Interviewer: The target is a DUF7878 domain-containing protein from Thalassospira alkalitolerans.

Target sequence: MMHINYKIQMLPIRKERYRLISDTEGWLSIEIDDVNIFFCDGVLLIEFARVLANWINNLGERQEDFVYNSMDFEDSPLIIIRKNSEYFLESAITGIEKKYEISLNEFIDSAKVFLIKIKNELIQSGIDFSKYDSFEPINF

Starting minibinder: MKLLLIIKIPGRDRILLDLKTGEFYDSDNKLIKFSPEIYSQLIEAIIKAAKRNFGSIEEITVKDLYKKFKADVELDGKKYRLNLMVVESDE

Structure prediction before any mutation:
């Protein structure tokens, strides 16, 4: 069973609206069957959540690869590549020497759980997502 | 409302560019005084990247909020690939 785990380590101190994206930081990890297969520190968690949510909402279009490009990283921290109807998790940042095969449906299901959990935690921290339309990059 | 670019130079903290004034600020909103050479190198790279992605830097509007793009720049003989994002600030 796949789990996408996180920890919020920083929330914005300053009031500018964009700081929800630029200053909400923490770590992100992925476990499969209690084995950690991916870990990244310093992730912009709202940025990641929005990219992930958009990718899920657009499944069935022409793009099936998930590519997380981040403001803070030169290379993509997390990529899912389709190859011959199989799916592989890769990271351009970590020295992962081999691709890890994953179930797309398990990734989608764990991603939806992650999105609900992190959004609820952000709400409990005082963020009011009802102020933002669903298409805005702050909302997911 | 004013339009800014958040800019990430690899290995450095994020900075801001005010699109109206051409001034750079750090993450604490303090003015950054680059040398004339560094300023020119950054601005020329950003203008070139904005032309490629938006048609011109003057064409960037509120419709482009939170769009991300890249710029290639050479600073003191070293090449960097910048990450940029269009943002807004209340004045």
């Amino acid at each position: 069973m796949m789990h996408i785990n996180y920890k919020i380590q920083m929330l914005p101190i300053r009031k500018e609206r964009y700081r929800l994206i630029s200053d909400t930081e923490g770590w992100l990890s992925i476990e499969i069957d209690d084995v950690n297969i991916f870990f990244c520190d310093g992730v912009l968690l709202i940025e990641f959540a929005r990219v992930l949510a958009n990718w899920i909402n657009n499944l069935g279009e022409r793009q099936e690869d998930f590519v997380y490009n981040s403001m803070d990283f030169e290379d993509s921290p997390l990529i899912i590549i389709r190859k011959n109807s199989e799916y592989f998790l890769e990271s351009a940042i970590t020295g992962i020497e081999k691709k890890y095969e994953i179930s797309l449906n398990e990734f989608i299901d764990s991603a939806k759980v992650f999105l609900i959990k992190i959004k609820n935690e952000l709400i409990q921290s005082g963020i009011d997502f009802s102020k933002y339309d669903s298409f805005e990059p702050i909302n997911f | 409302m004013k339009l800014l670019l958040i800019i990430k130079i690899p290995g450095r903290d994020r900075i801001l560019l005010d699109l109206k004034t051409g001034e750079f600020y750090d993450s604490d909103n303090k003015l950054i005084k680059f040398s004339p050479e560094i300023y020119s190198q950054l601005i020329e790279a950003i203008i070139k990247a904005a032309k490629r992605n938006f048609g011109s830097i003057e064409e960037i509007t509120v419709k482009d909020l939170y769009k991300k793009f890249k710029a290639d720049v050479e600073l003191d003989g070293k090449k960097y690939r910048l990450n940029l994002m269009v943002v807004e600030s209340d004045e």

Designer: The structures here are models, so every effect on binding is a prediction rather than a measurement.

Interviewer: What does Pro10Ala do in a loop of the binder?

Designer: It comes out behind in the prediction. Pro10 rests against target Glu74, which alanine only grazes, and binder Asn83 loses its hydrogen bond to the backbone of target Ser70. The ring probably supplies useful contact surface, so the starting design remains the parent, our best so far.

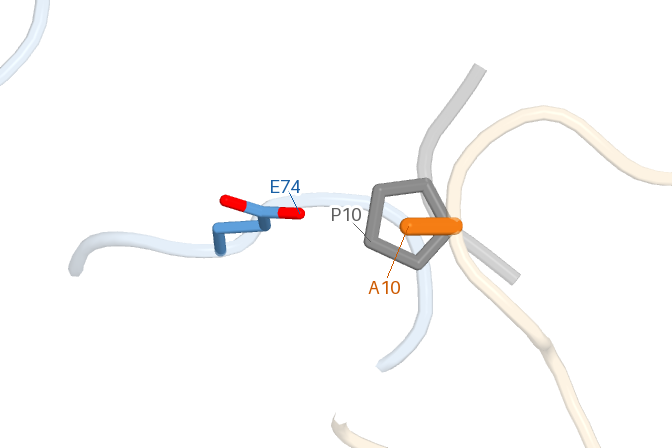
Pro10Ala beside target Glu74, with the old side chain gray, the new one orange and target residues blue. The close-ups each come from a single predicted structure, whose polar contacts are dashed; the text counts only contacts that most of the models share.

Interviewer: And Arg14Lys, also in a loop?

Designer: The calculation rates it about level, and the parent stays. Binder Arg14 forms salt bridges with target Asp23, Glu25 and Asp72. Lysine retains the Asp72 bridge and a hydrogen bond to the target's Ser22 backbone, while binder Asp90 gains a bridge to target Arg17. Keeping the positive charge may be enough here.

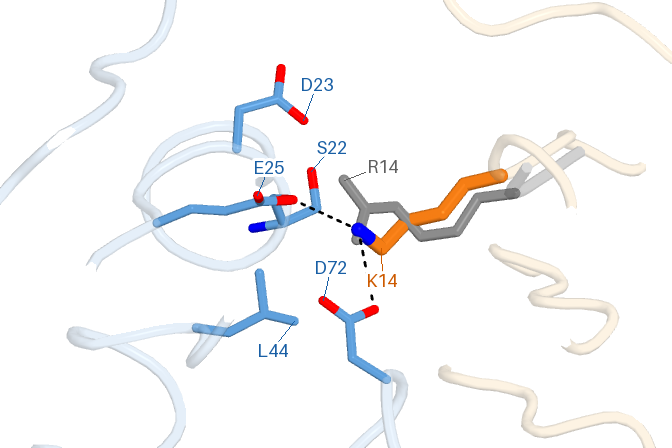
Arg14Lys with target Ser22, Asp23, Glu25 and Asp72.

Interviewer: How do the loop swaps Asn29His, Asp64Asn and Glu91Asn fare together?

Designer: They come out ahead in the prediction, and all three pass into the new parent. Asn29 hydrogen-bonds to target Glu16, whereas histidine bonds to target Tyr18. The other swaps remove negative charges at positions with no stable target contact before or after. No single swap can take the credit.

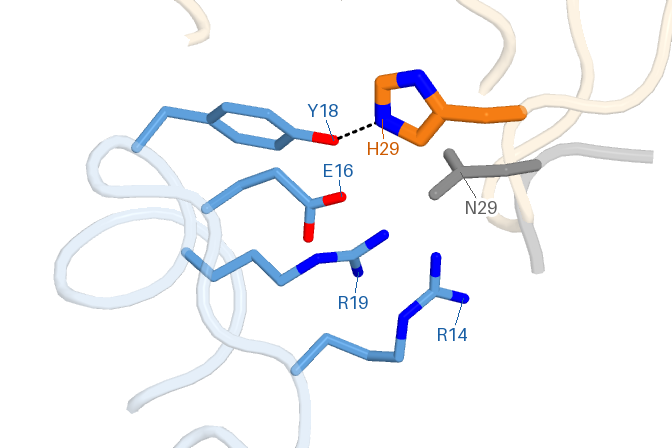
Asn29His with target Arg14, Glu16, Tyr18 and Arg19.

Interviewer: What about Lys8Met, in a loop?

Designer: The calculation disfavors it, so Lys8 stays. Both side chains lie against target Met71, and the contacts don't explain the drop.

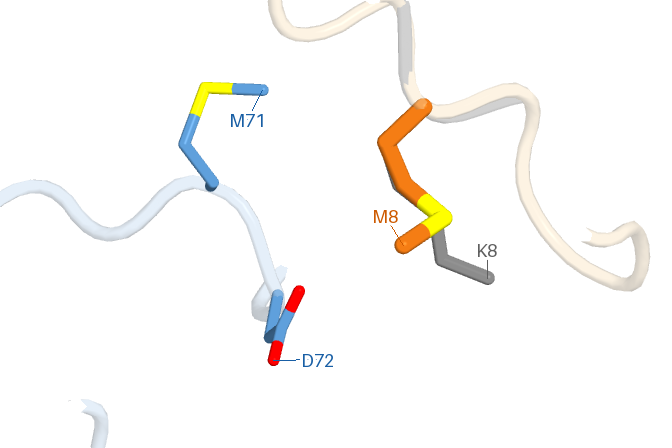
Lys8Met with target Met71 and Asp72.

Interviewer: What happens with Val87Thr, on the fifth strand?

Designer: That variant falls far behind in the prediction. Threonine still meets target Tyr18, as valine does, but replaces a methyl group with a hydroxyl. Since the shapes are so similar, I infer that this spot beside the aromatic ring needs a nonpolar surface.

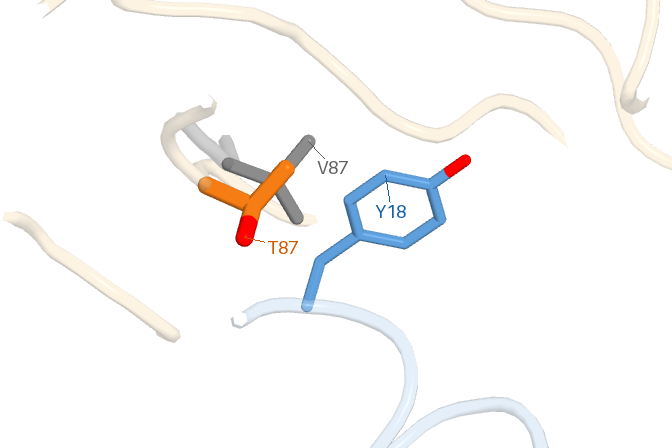
Val87Thr next to target Tyr18.

Interviewer: And Ile6Thr, on the first strand?

Designer: It is strongly disfavored by the calculation. Ile6 spans target Tyr18 and Met71, while the shorter, more polar threonine keeps only Tyr18. Binder His29 gains a hydrogen bond to target Glu16, but that apparently cannot replace the lost hydrophobic coverage.

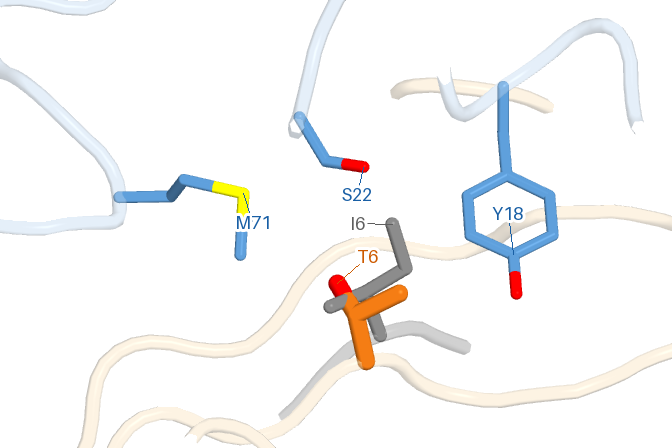
Ile6Thr with target Tyr18, Ser22 and Met71.

Interviewer: Suppose we combine Leu16Pro, on the second strand, with Asn83Lys and Met85Ile, on the fifth?

Designer: The combination comes out far behind in the prediction, with no reliable placement of the binder. In the parent, Asn83 hydrogen-bonds to the target backbone at Ser70, Met71 and Phe73, Met85 lies against target Ile21 and Met71, and Leu16 just brushes target Tyr18. Proline can disrupt a strand and lysine cannot mimic asparagine's amide, but the swaps can't be judged separately.

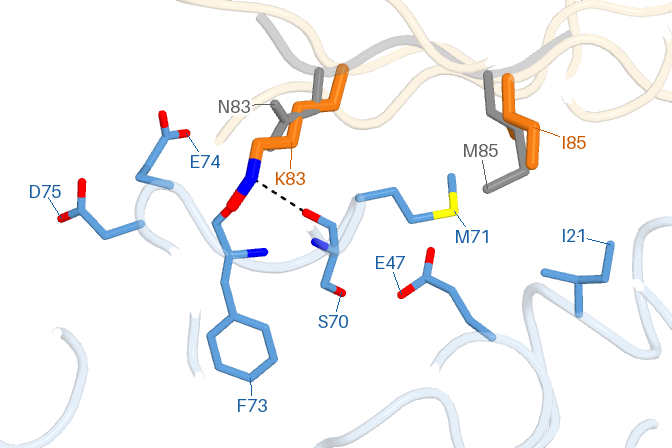
Asn83Lys and Met85Ile with target Ile21, Ser70, Met71 and Phe73.

Interviewer: Back at position 8, what does Lys8Pro do?

Designer: This one is favored by the calculation and becomes the parent. Proline keeps lysine's contact with target Met71, and nearby contacts shift. The backbone of binder Arg81 gains a hydrogen bond to target Glu74, while binder Pro10 leaves that residue, and binder Asn83 moves from target Met71 toward Ser70. Lysine, methionine and proline all touch Met71, so the advantage may come from proline restraining the loop.

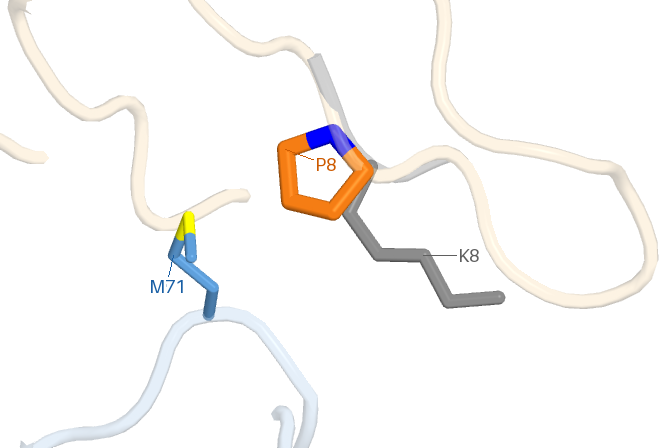
Lys8Pro beside target Met71.

Interviewer: How about Leu16Phe with Tyr66Asp and Lys70Tyr, both on the fourth strand?

Designer: The calculation strongly disfavors them and cannot settle on a trustworthy complex. The parent's Tyr66 sits against target Tyr18, Ile21 and Arg50, whereas Leu16 and Lys70 make only glancing contact. Trading that ring for a small, charged group is a plausible cause, though this variant doesn't isolate it.

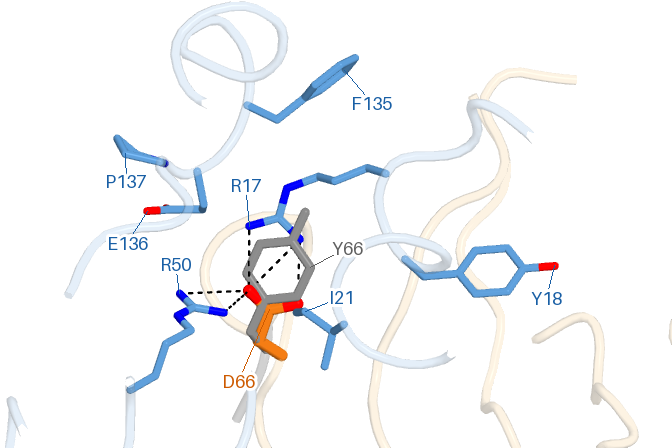
Tyr66Asp with target Tyr18, Ile21 and Arg50.

Interviewer: What does the loop swap Ser27Asp give?

Designer: It comes out ahead in the prediction and joins the parent. Ser27 hydrogen-bonds through its backbone to target Arg19. Aspartate preserves that bond and adds salt bridges to the target's Arg14 and Arg19, so complementary charge probably explains the gain. Elsewhere, binder Tyr66 picks up a hydrogen bond to target Asp133, while binder Arg81 loses its bond to target Glu74.

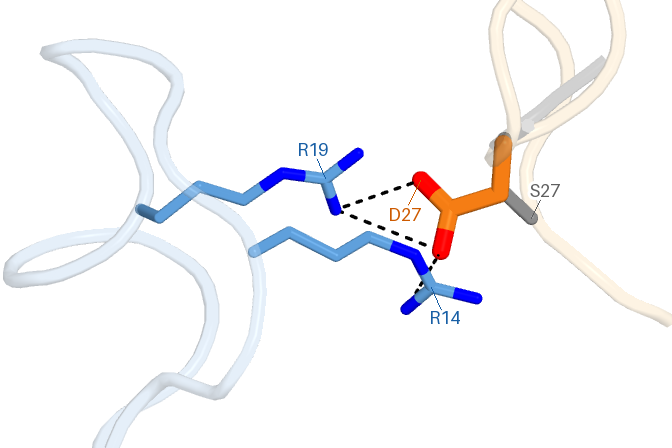
Ser27Asp with target Arg14 and Arg19.

Interviewer: And Tyr66Phe on its own?

Designer: The prediction puts it far behind. Phenylalanine still touches target Tyr18 and Ile21, but gives up target Arg50 and Asp133 for Pro137 and Ile138. Without the hydroxyl, the hydrogen bond to Asp133 is gone, which suggests that this polar tip helps seat the ring.

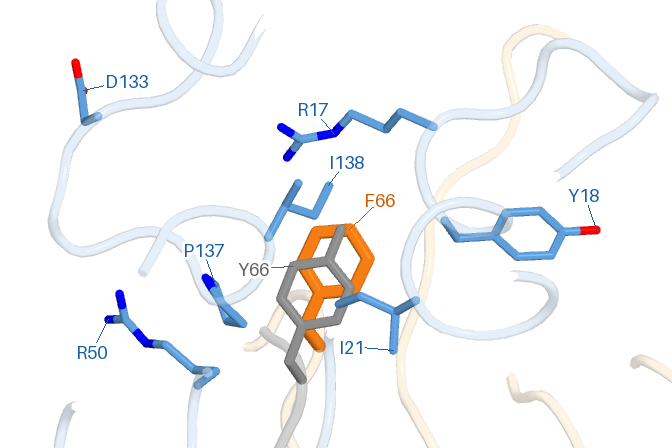
Tyr66Phe with target Tyr18, Ile21, Arg50, Asp133, Pro137 and Ile138.

Interviewer: What about Tyr66Val?

Designer: Valine is heavily disfavored by the calculation. It only skims target Arg50 and loses tyrosine's contacts with target Tyr18, Ile21 and Asp133. Neighboring binder Lys68 also stops nestling against target Asn69, Ser70 and Met71. Valine seems too short to fill the site.

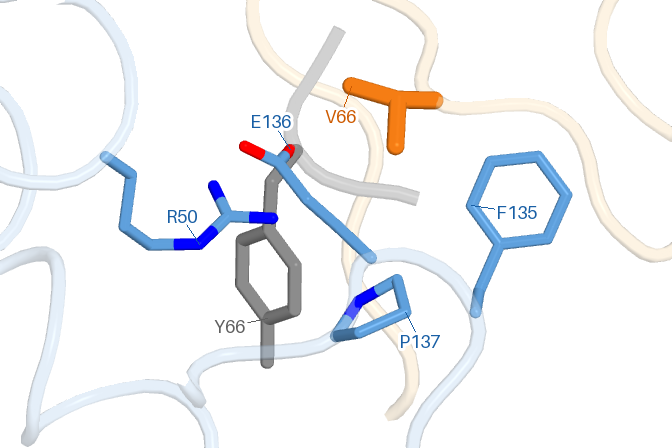
Tyr66Val with target Arg50, Phe135, Glu136 and Pro137, the old binder overlaid on the new pose.

Interviewer: How does Asn91Ile fare, at the binder's C-terminus?

Designer: It is essentially a tie in the prediction, so Asn91 stays. Neither residue makes lasting contact with the target, which may be why the change in polarity matters so little.

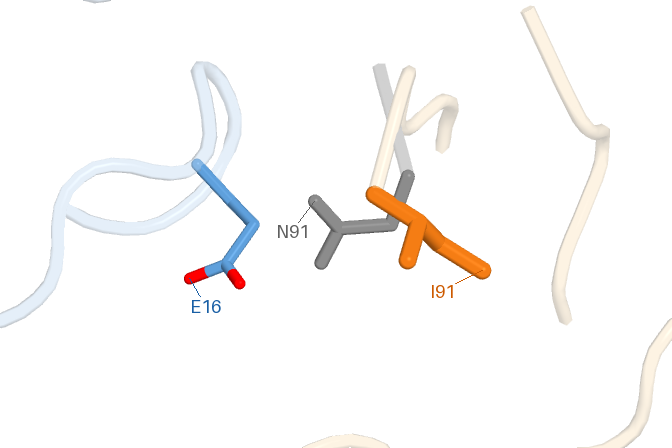
Asn91Ile with target Glu16.

Interviewer: And Arg14Leu?

Designer: That comes out far behind in the prediction. In this parent, binder Arg14 bridges to target Asp23 and Asp72, hydrogen-bonds to the target's Ser22 backbone and touches target Met71. Leucine offers only faint contact with target Tyr18 and Ser22, and binder Tyr66 loses its bond to target Asp133. Since lysine is tolerated in an earlier parent, this acidic patch appears to need a long, positive side chain.

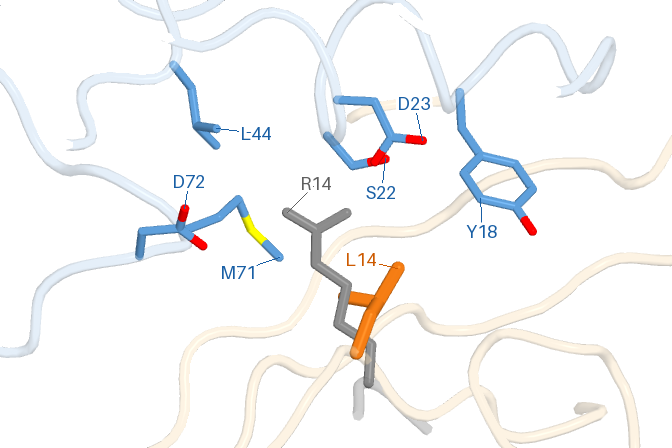
Arg14Leu with target Tyr18, Ser22, Asp23, Met71 and Asp72.

Interviewer: What if Ile6Thr comes with the loop swaps Asp28Ser and Asp90Lys?

Designer: The calculation strongly disfavors that set. This time Thr6 touches target Met71 and hydrogen-bonds to its backbone, but loses target Tyr18. Ser28 makes a hydrogen bond to target Arg14 where aspartate makes a salt bridge, and Lys90 loses aspartate's marginal contact with target Arg17. Ile6Thr is costly alone and may well contribute, but the other swaps' shares are unknown.

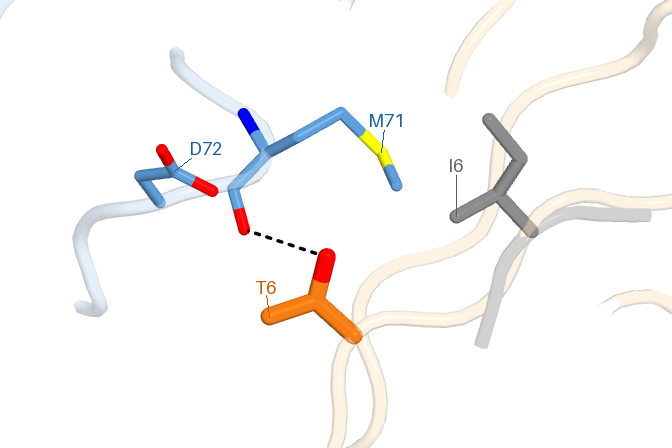
Ile6Thr with target Met71 and Asp72, the old binder overlaid on the new pose.

Interviewer: What does Tyr66Met do?

Designer: It lands far behind in the prediction. Methionine reaches target Ile21, Arg50 and Asp133, but misses target Tyr18 and loses the hydrogen bond to Asp133. Together with phenylalanine and valine, this suggests that the site needs both ring and hydroxyl.

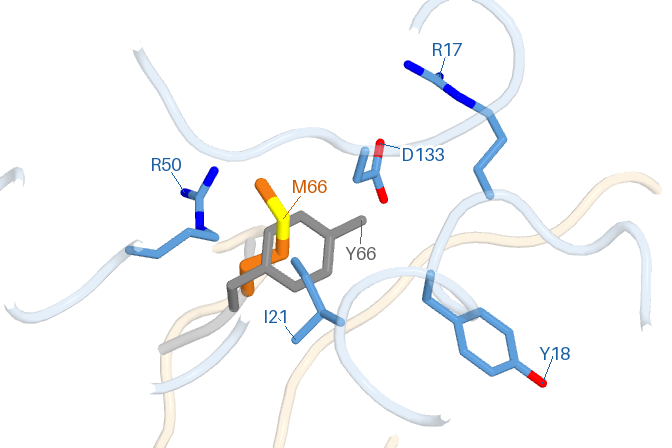
Tyr66Met with target Tyr18, Ile21, Arg50 and Asp133.

Interviewer: Which design is best overall?

Designer: The parent carrying Lys8Pro, Ser27Asp, Asn29His, Asp64Asn and Glu91Asn. It comes out far ahead of the start in the prediction, with a confidently modeled interface.

Its sequence: MKLLLIIPIPGRDRILLDLKTGEFYDDDHKLIKFSPEIYSQLIEAIIKAAKRNFGSIEEITVKNLYKKFKADVELDGKKYRLNLMVVESDN

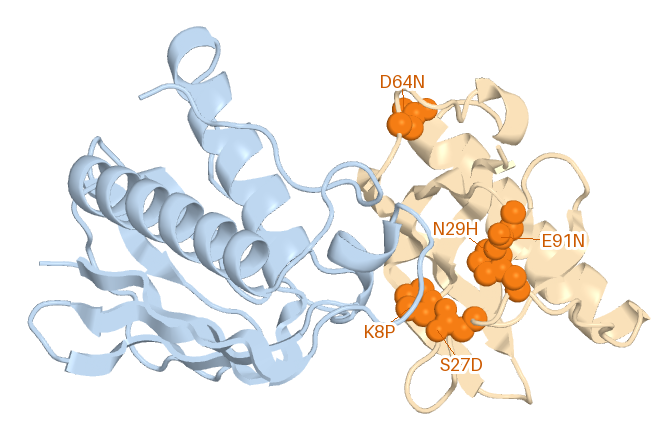
The final complex, with the target pale blue, the binder pale orange and side chains that differ from the start as orange spheres.

Interviewer: So what does this target want from a binder?

Designer: The predictions favor nonpolar cover over target Tyr18, Ile21 and Met71, supplied by binder Ile6, Met85 and Val87, with proline at binder position 8. They favor tyrosine at binder position 66, its ring against that same patch and its hydroxyl reaching target Asp133.

Around this core, they favor matched charges: arginine, or possibly lysine, at binder position 14 facing target Asp23 and Asp72, and aspartate at 27 facing target Arg14 and Arg19. Binder Asp28 and Lys68 add salt bridges, and His29 and Asn83 add hydrogen bonds, though none is tested alone.

The calculations argue against threonine at binder positions 6 and 87, methionine at 8, leucine at 14, alanine at 10 in the starting design, and every replacement tried for Tyr66.